# Nanobody design against the Alkalimonas transcriptional antiterminator Rof

Target sequence: MIIDCDQHDWVEIFCLRRQLLLLNLLDGTALTVRATDTRNTVEQEYLLCETASGERAIPMLAIASIQPLHDCGQTDGEAIQLKLQEAPK

Starting nanobody, numbered sequentially along the chain: EVQLVESGGGLVQPGGSLRLSCTTSTSLSRFVQTGWYRQAPGKQRELVASISSDGNTLYADSMKGRFTISRDNARNTVFLEMNNLTTEDTAVYYCNAVEVLGLDYTKRYWGQGTQVTVSS

This is the structural model for those sequences.
Amino acid sequence: MIIDCDQHDWVEIFCLRRQLLLLNLLDGTALTVRATDTRNTVEQEYLLCETASGERAIPMLAIASIQPLHDCGQTDGEAIQLKLQEAPK
Amino acid sequence: EVQLVESGGGLVQPGGSLRLSCTTSTSLSRFVQTGWYRQAPGKQRELVASISSDGNTLYADSMKGRFTISRDNARNTVFLEMNNLTTEDTAVYYCNAVEVLGLDYTKRYWGQGTQVTVSS
Repeated sequence: MIIDCDQHDWVEIFCLRRQLLLLNLLDGTALTVRATDTRNTVEQEYLLCETASGERAIPMLAIASIQPLHDCGQTDGEAIQLKLQEAPK
Repeated sequence: EVQLVESGGGLVQPGGSLRLSCTTSTSLSRFVQTGWYRQAPGKQRELVASISSDGNTLYADSMKGRFTISRDNARNTVFLEMNNLTTEDTAVYYCNAVEVLGLDYTKRYWGQGTQVTVSS
């Protein structure tokens, strides 16, 4: 499973801006984090982010949607859905 | 204590329509997002639609054009209008609300779910 190029571009922008994000995960949990970078491994891509307890790496494939926020907690534009595509057979 | 109460589920024929309602026990302005997820047997819970406090909406791709999310702030109610239903839409539909209290401090609230069954 991989994410679409347009969605990947938005994630990179959030990292460049060090954007506060509300992450809605596929398992139904919600996290508020600050985007910092991405990291690729041979198996999958991660969003690197700051949390109150330190840095965390979250698999891109675990994220259903991202709602960017202003630092005050108000929404900052439209949420994006990460479109998952099956990897080549 | 936040409570979400869903209604409007039921049995419908393919091609039919349903409207789901979710009434919250508190003002909708408290939540950054409200919306609907669904879970079919043997599948992961998935986003159907959400609406942010600013009115911006997000739909899963398979629901675009068929489903409409809306809200009535005066009644603390979120709606999901579902049209042109197919058997693949059969699932338990869950209302949810998300409150952001700070970095790491996010609360998500769920309703009990309402069954939608699309069968001929």

All structures and binding effects described here come from computation, not experiment.

## Round 1

Arginine in place of CDR2's Tyr59, with alanine and isoleucine in place of CDR3's Val98 and Val100, sharply lowered predicted affinity. Both valines had rested against target Leu22, and Val100 also against Thr32 and Leu69. Resizing them may have spoiled that fit, but the variant had no reliable pose to inspect.

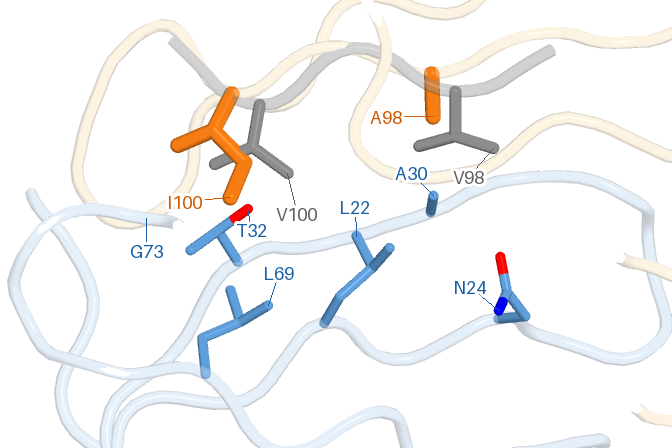
Changes at binder 98 and 100 near target Leu22, Thr32 and Leu69, with old side chains gray, new ones orange and target residues blue. Each close-up shows one of several predicted models, with close polar atoms joined by dashes; only those that persist from model to model count as bonds in the text.

## Round 2

With glutamate in place of Asp54 and histidine in place of Leu58, both in CDR2, predicted affinity fell steeply. Asp54 had hydrogen-bonded to target Thr75, while Leu58 lay against target Ile80 and Gln81. Polar histidine may suit that patch poorly, though no dependable pose emerged.

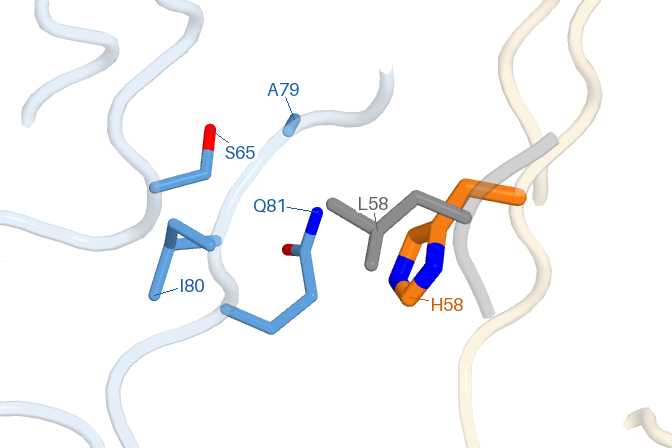
Histidine in place of Leu58, near target Ile80 and Gln81.

## Round 3

Asparagine in place of CDR2's Ser52 and isoleucine in place of CDR3's Leu103 raised predicted affinity, and both were kept. Serine had only grazed the target; the longer amide hydrogen-bonded to target Gln67 and the Gly77 backbone and touched Thr75. Ile103 retained target Thr51 and traded Val33 for Leu20 and Ala52. Binder Ser53 also gained a hydrogen bond to target Thr75.

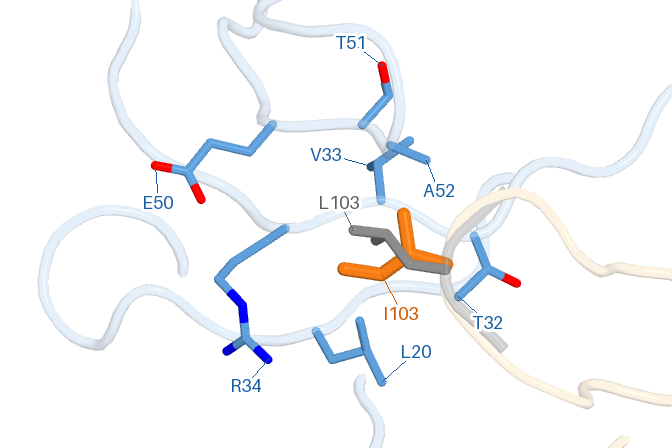
Isoleucine in place of Leu103, near target Leu20, Thr51 and Ala52.

## Round 4

Predicted affinity rose with glutamate in place of CDR2's Asp54, plus threonine and isoleucine in place of CDR3's Val100 and Arg108. All three were carried forward.

Glu54 kept the bond to target Thr75 and, being longer, also reached the Gly77 backbone. Thr100 exchanged nonpolar contacts for a hydrogen bond to target Thr32. Ile108 stayed against target Ala30 but gave up arginine's bonds to Asn24 and the Gly28 backbone. Binder Trp110 now bonded to that backbone, while binder Asp104 lost its bonds to target Thr32 and Ala52.

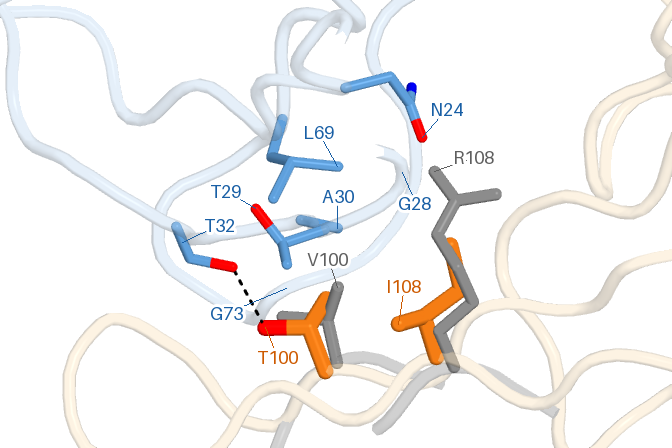
Isoleucine in place of Arg108 and threonine in place of Val100, near target Ala30 and Thr32.

## Round 5

Arginine in place of CDR2's Tyr59 and threonine in place of CDR3's Gly102 lowered predicted affinity. Before and after, these positions only brushed target Gln81 and Thr32, respectively. Binder Ile103 lost contact with target Ala52, but the contacts explain little of the decline.

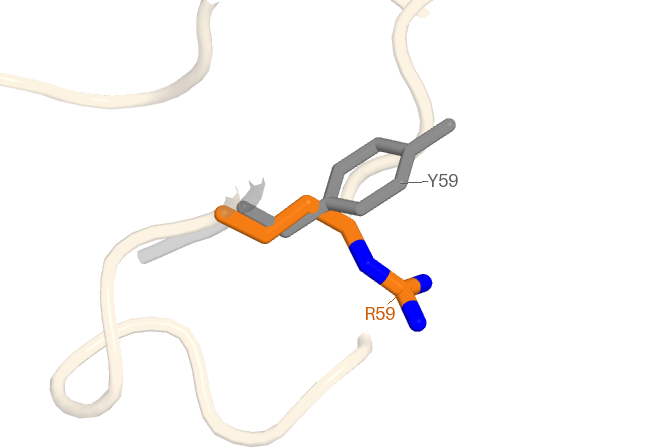
Arginine in place of Tyr59, with no target residue close enough to draw.

## Round 6

A large fall in predicted affinity followed alanine in place of CDR2's Asn52 and leucine in place of CDR3's Ile103. Alanine's methyl group could not supply the hydrogen bonds to target Gln67 and Gly77, and binder Ser53 and Glu54 each lost a bond too. Leu103 touched target Thr32 but left Thr51 and Ala52.

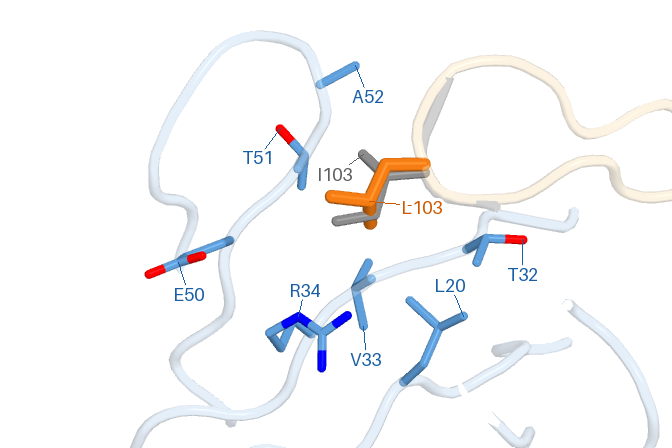
Leucine in place of Ile103, near target Leu20, Val33 and Thr51.

## Round 7

Glutamine in place of CDR2's Leu58 and arginine in place of CDR3's Gly102 sent predicted affinity far below that of the best design so far. Gln58 bonded to the target's Ala79 backbone but abandoned Ile80 and Gln81, perhaps a poor exchange for leucine's nonpolar packing. Arg102, like glycine, scarcely reached target Thr32.

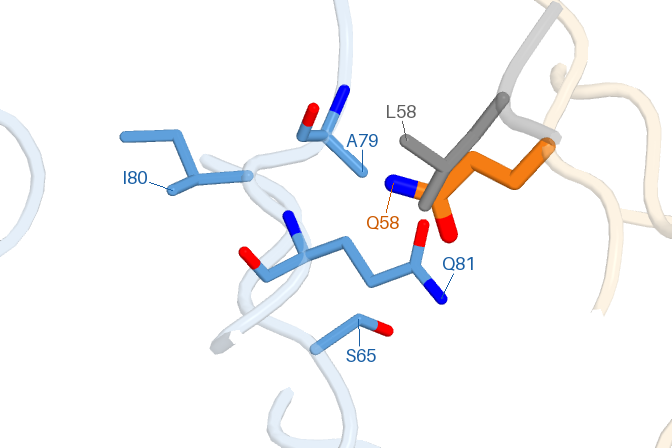
Glutamine in place of Leu58, near target Ala79, Ile80 and Gln81.

## Round 8

With methionine in place of CDR2's Asn56 and threonine in place of CDR3's Asn96, predicted affinity rose, and both changes stayed. Methionine's long, flexible side chain extended the contact from target Glu78 to Gly77. Position 96 had no steady target contact either way, although an indirect contribution remained possible.

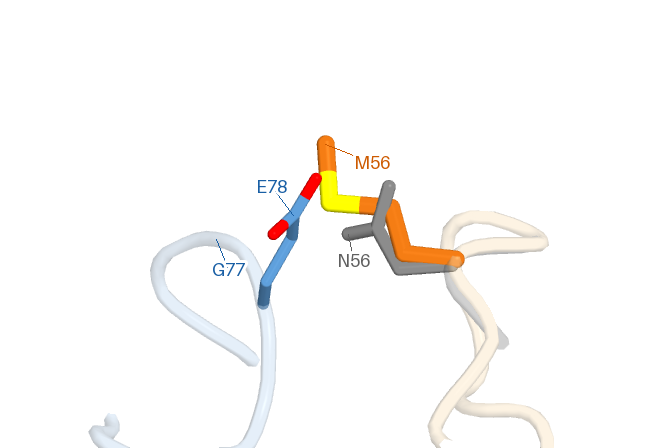
Methionine in place of Asn56, near target Gly77 and Glu78.

## Round 9

Valine in place of CDR2's Ser53, with phenylalanine and threonine in place of CDR3's Ile103 and Ile108, cut predicted affinity sharply. Valine lacked the hydroxyl that had bonded to target Thr75, and binder Glu54 lost its bond to target Gly77. The smaller Thr108 largely withdrew from target Thr29 and Ala30. Phe103 added target Arg34 and Glu50, but its wider reach did not rescue the combination.

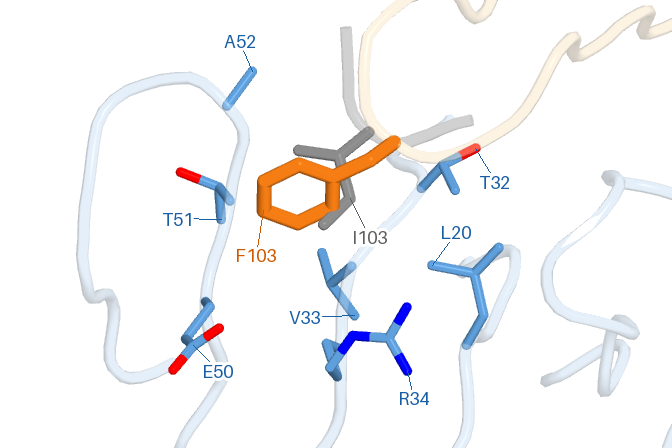
Phenylalanine in place of Ile103, near target Val33, Arg34 and Glu50.

## Round 10

Predicted affinity plunged with alanine in place of CDR2's Tyr59, plus aspartate and histidine in place of CDR3's Thr100 and Asp104. Thr100 had bonded to target Thr32, whereas the other two were marginal contacts. A charge near target Leu69 may have been costly, but without a trustworthy pose the cause stayed open.

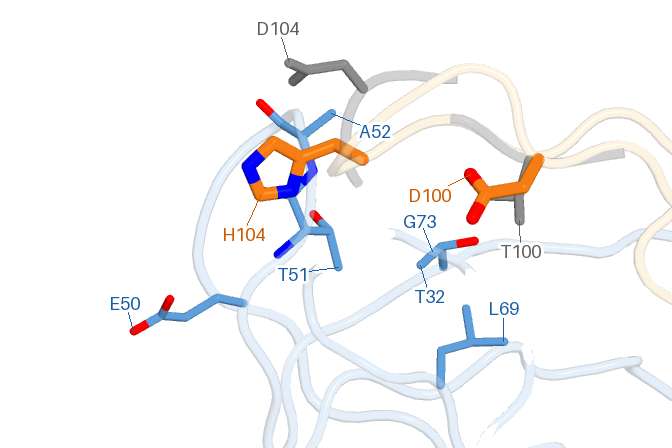
Histidine in place of Asp104 and aspartate in place of Thr100, laid onto the earlier pose near target Thr32, Ala52 and Leu69.

## Round 11

Alanine in place of CDR2's Asn52, with valine and arginine in place of CDR3's Thr100 and Ile108, produced a steep fall in predicted affinity. Val100 swapped the bond to target Thr32 for packing against Leu22, Leu69 and Gly73. Arg108 recovered its bonds to target Asn24 and Gly28. As in round 6, however, binder positions 52 and 54 both lost their bonds to target Gly77.

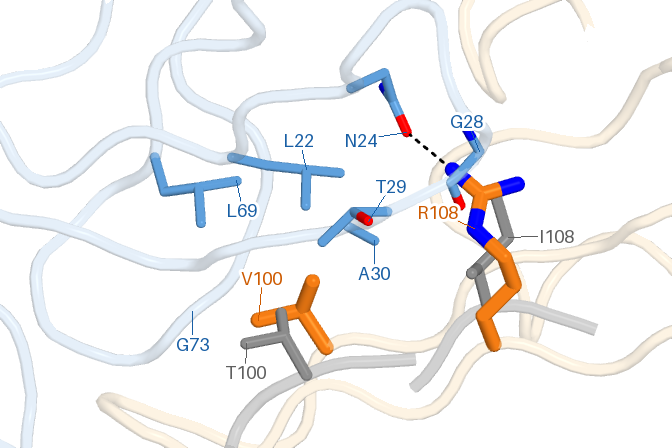
Arginine in place of Ile108 and valine in place of Thr100, near target Leu22, Asn24 and Gly28.

## Round 12

Predicted affinity fell with aspartate in place of CDR2's Asn52, plus serine and glutamate in place of CDR3's Gly102 and Asp104. Both CDR3 positions remained peripheral. Asp52 still touched target Thr75 but no longer bonded to Gln67 or Gly77, and binder Ser53 and Glu54 lost bonds as well. Aspartate resembles asparagine in shape but cannot donate a side-chain hydrogen bond, which may explain the loss.

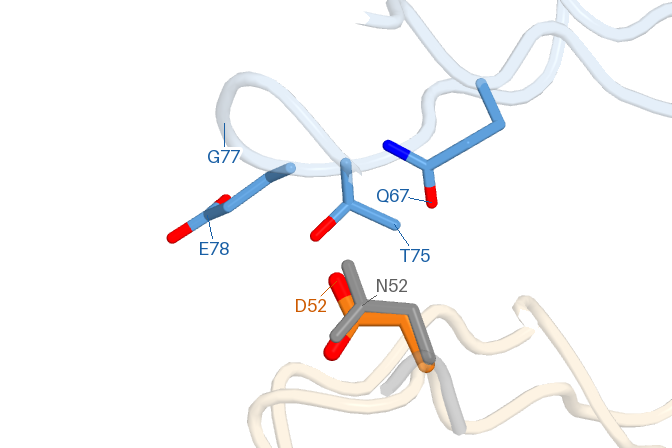
Aspartate in place of Asn52, near target Gln67, Thr75 and Gly77.

## Round 13

Leucine in place of Ile103 and alanine in place of Thr106, both in CDR3, lowered predicted affinity. Leu103 again missed target Thr51 and Ala52. Ala106 still lay against target Ala30 and Leu31 but, lacking a hydroxyl, lost both hydrogen bonds to Thr32. Either loss could have mattered.

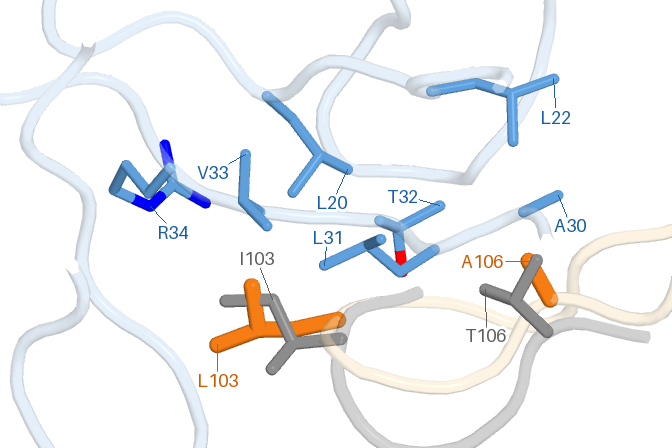
Leucine in place of Ile103 and alanine in place of Thr106, near target Ala30, Thr32 and Val33.

## Round 14

With glycine in place of CDR2's Glu54 and valine in place of CDR3's Ile103, predicted affinity fell heavily. Removing the glutamate side chain eliminated its bonds to target Thr75 and Gly77. The shorter Val103 held target Val33 and Thr51 but lost Leu20 and Ala52. Binder Asp104 regained bonds, while binder Ile108 and Trp110 loosened their hold on target residues 28–30.

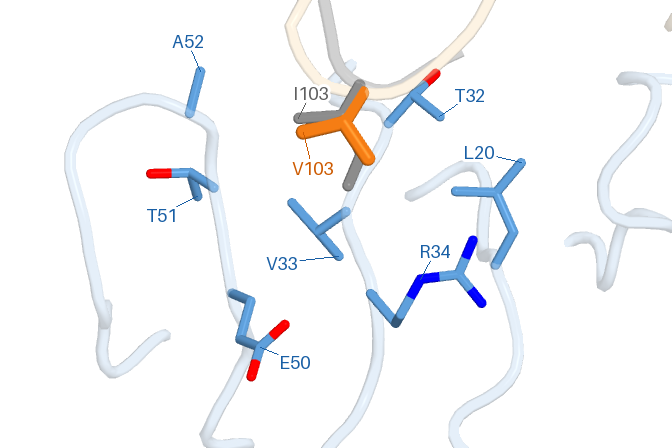
Valine in place of Ile103, near target Leu20, Val33 and Thr51.

## Round 15

Isoleucine in place of CDR2's Ser53, with threonine and methionine in place of CDR3's Val98 and Ile108, caused a large drop in predicted affinity. Thr98 preserved contact with target Leu22, and Met108 with target Thr29 and Ala30. Ile53 touched target Thr75 without hydrogen-bonding, and binder Glu54 lost its bond to target Gly77. The echo of round 9 suggested that branched, nonpolar residues at 53 disturbed this network.

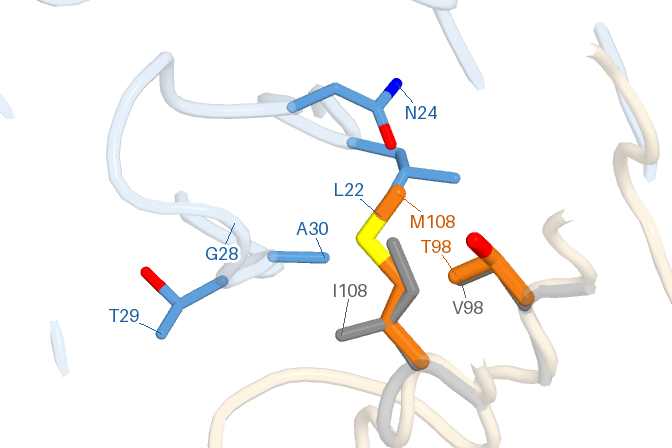
Methionine in place of Ile108 and threonine in place of Val98, near target Leu22, Thr29 and Ala30.

## Round 16

Aspartate in place of CDR2's Glu54 and valine in place of CDR3's Thr100 lowered predicted affinity. The shorter Asp54 bonded to target Thr75 but no longer to Gly77, and Val100 could not hydrogen-bond to target Thr32. Undoing these two round 4 changes supported their joint value without separating them.

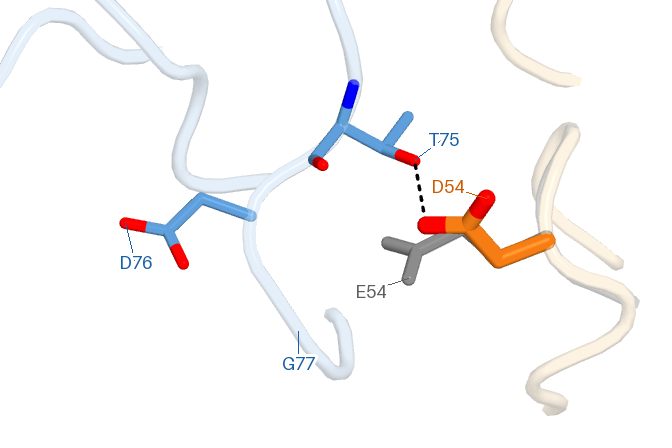
Aspartate in place of Glu54, near target Thr75 and Gly77.

## The best design

The round 8 design finished best, with a confidently modelled interface and predicted affinity far above the start. It carried Asn52, Glu54, Met56, Thr96, Thr100, Ile103 and Ile108.

Final sequence: EVQLVESGGGLVQPGGSLRLSCTTSTSLSRFVQTGWYRQAPGKQRELVASINSEGMTLYADSMKGRFTISRDNARNTVFLEMNNLTTEDTAVYYCTAVETLGIDYTKIYWGQGTQVTVSS

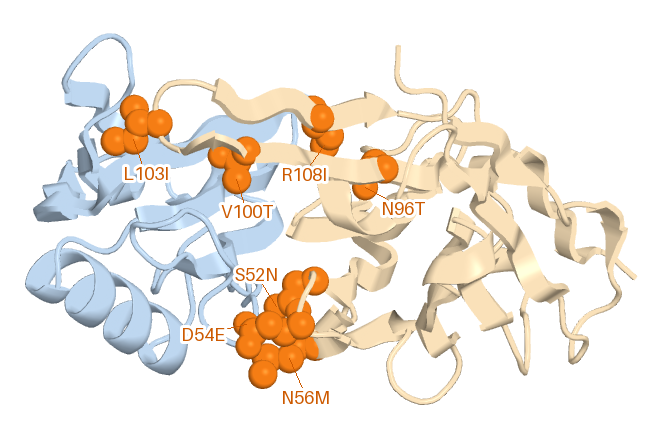
The final complex, with the target pale blue, the binder pale orange and changed side chains as orange spheres.

## What the predictions favor

Changes always came in groups, so individual preferences are inferences.

Around target Gln67, Thr75 and Gly77, the predictions favor a polar CDR2: an amide at 52, a small hydroxyl at 53 and glutamate's reach at 54. Alongside it, they favor nonpolar Met56 against target Gly77 and Glu78, and Leu58 against target residues 79–81.

In CDR3, they favor threonines at 100 and 106 to hydrogen-bond with target Thr32. Aliphatic side chains suit the surrounding surface: Val98 on target Leu22, Ile103 among target Leu20, Val33, Thr51 and Ala52, and Ile108 on target Thr29 and Ala30. Binder Gln33, Asp61 and Trp110, never varied, complete the interface at target Asn24, Lys83 and Gly28, respectively.

The predictions argue against removing CDR2's hydrogen-bonding groups, making position 58 polar, or replacing Ile103 with leucine, valine or phenylalanine. No variant altering peripheral positions 59, 102 or 104 improved on the best design so far.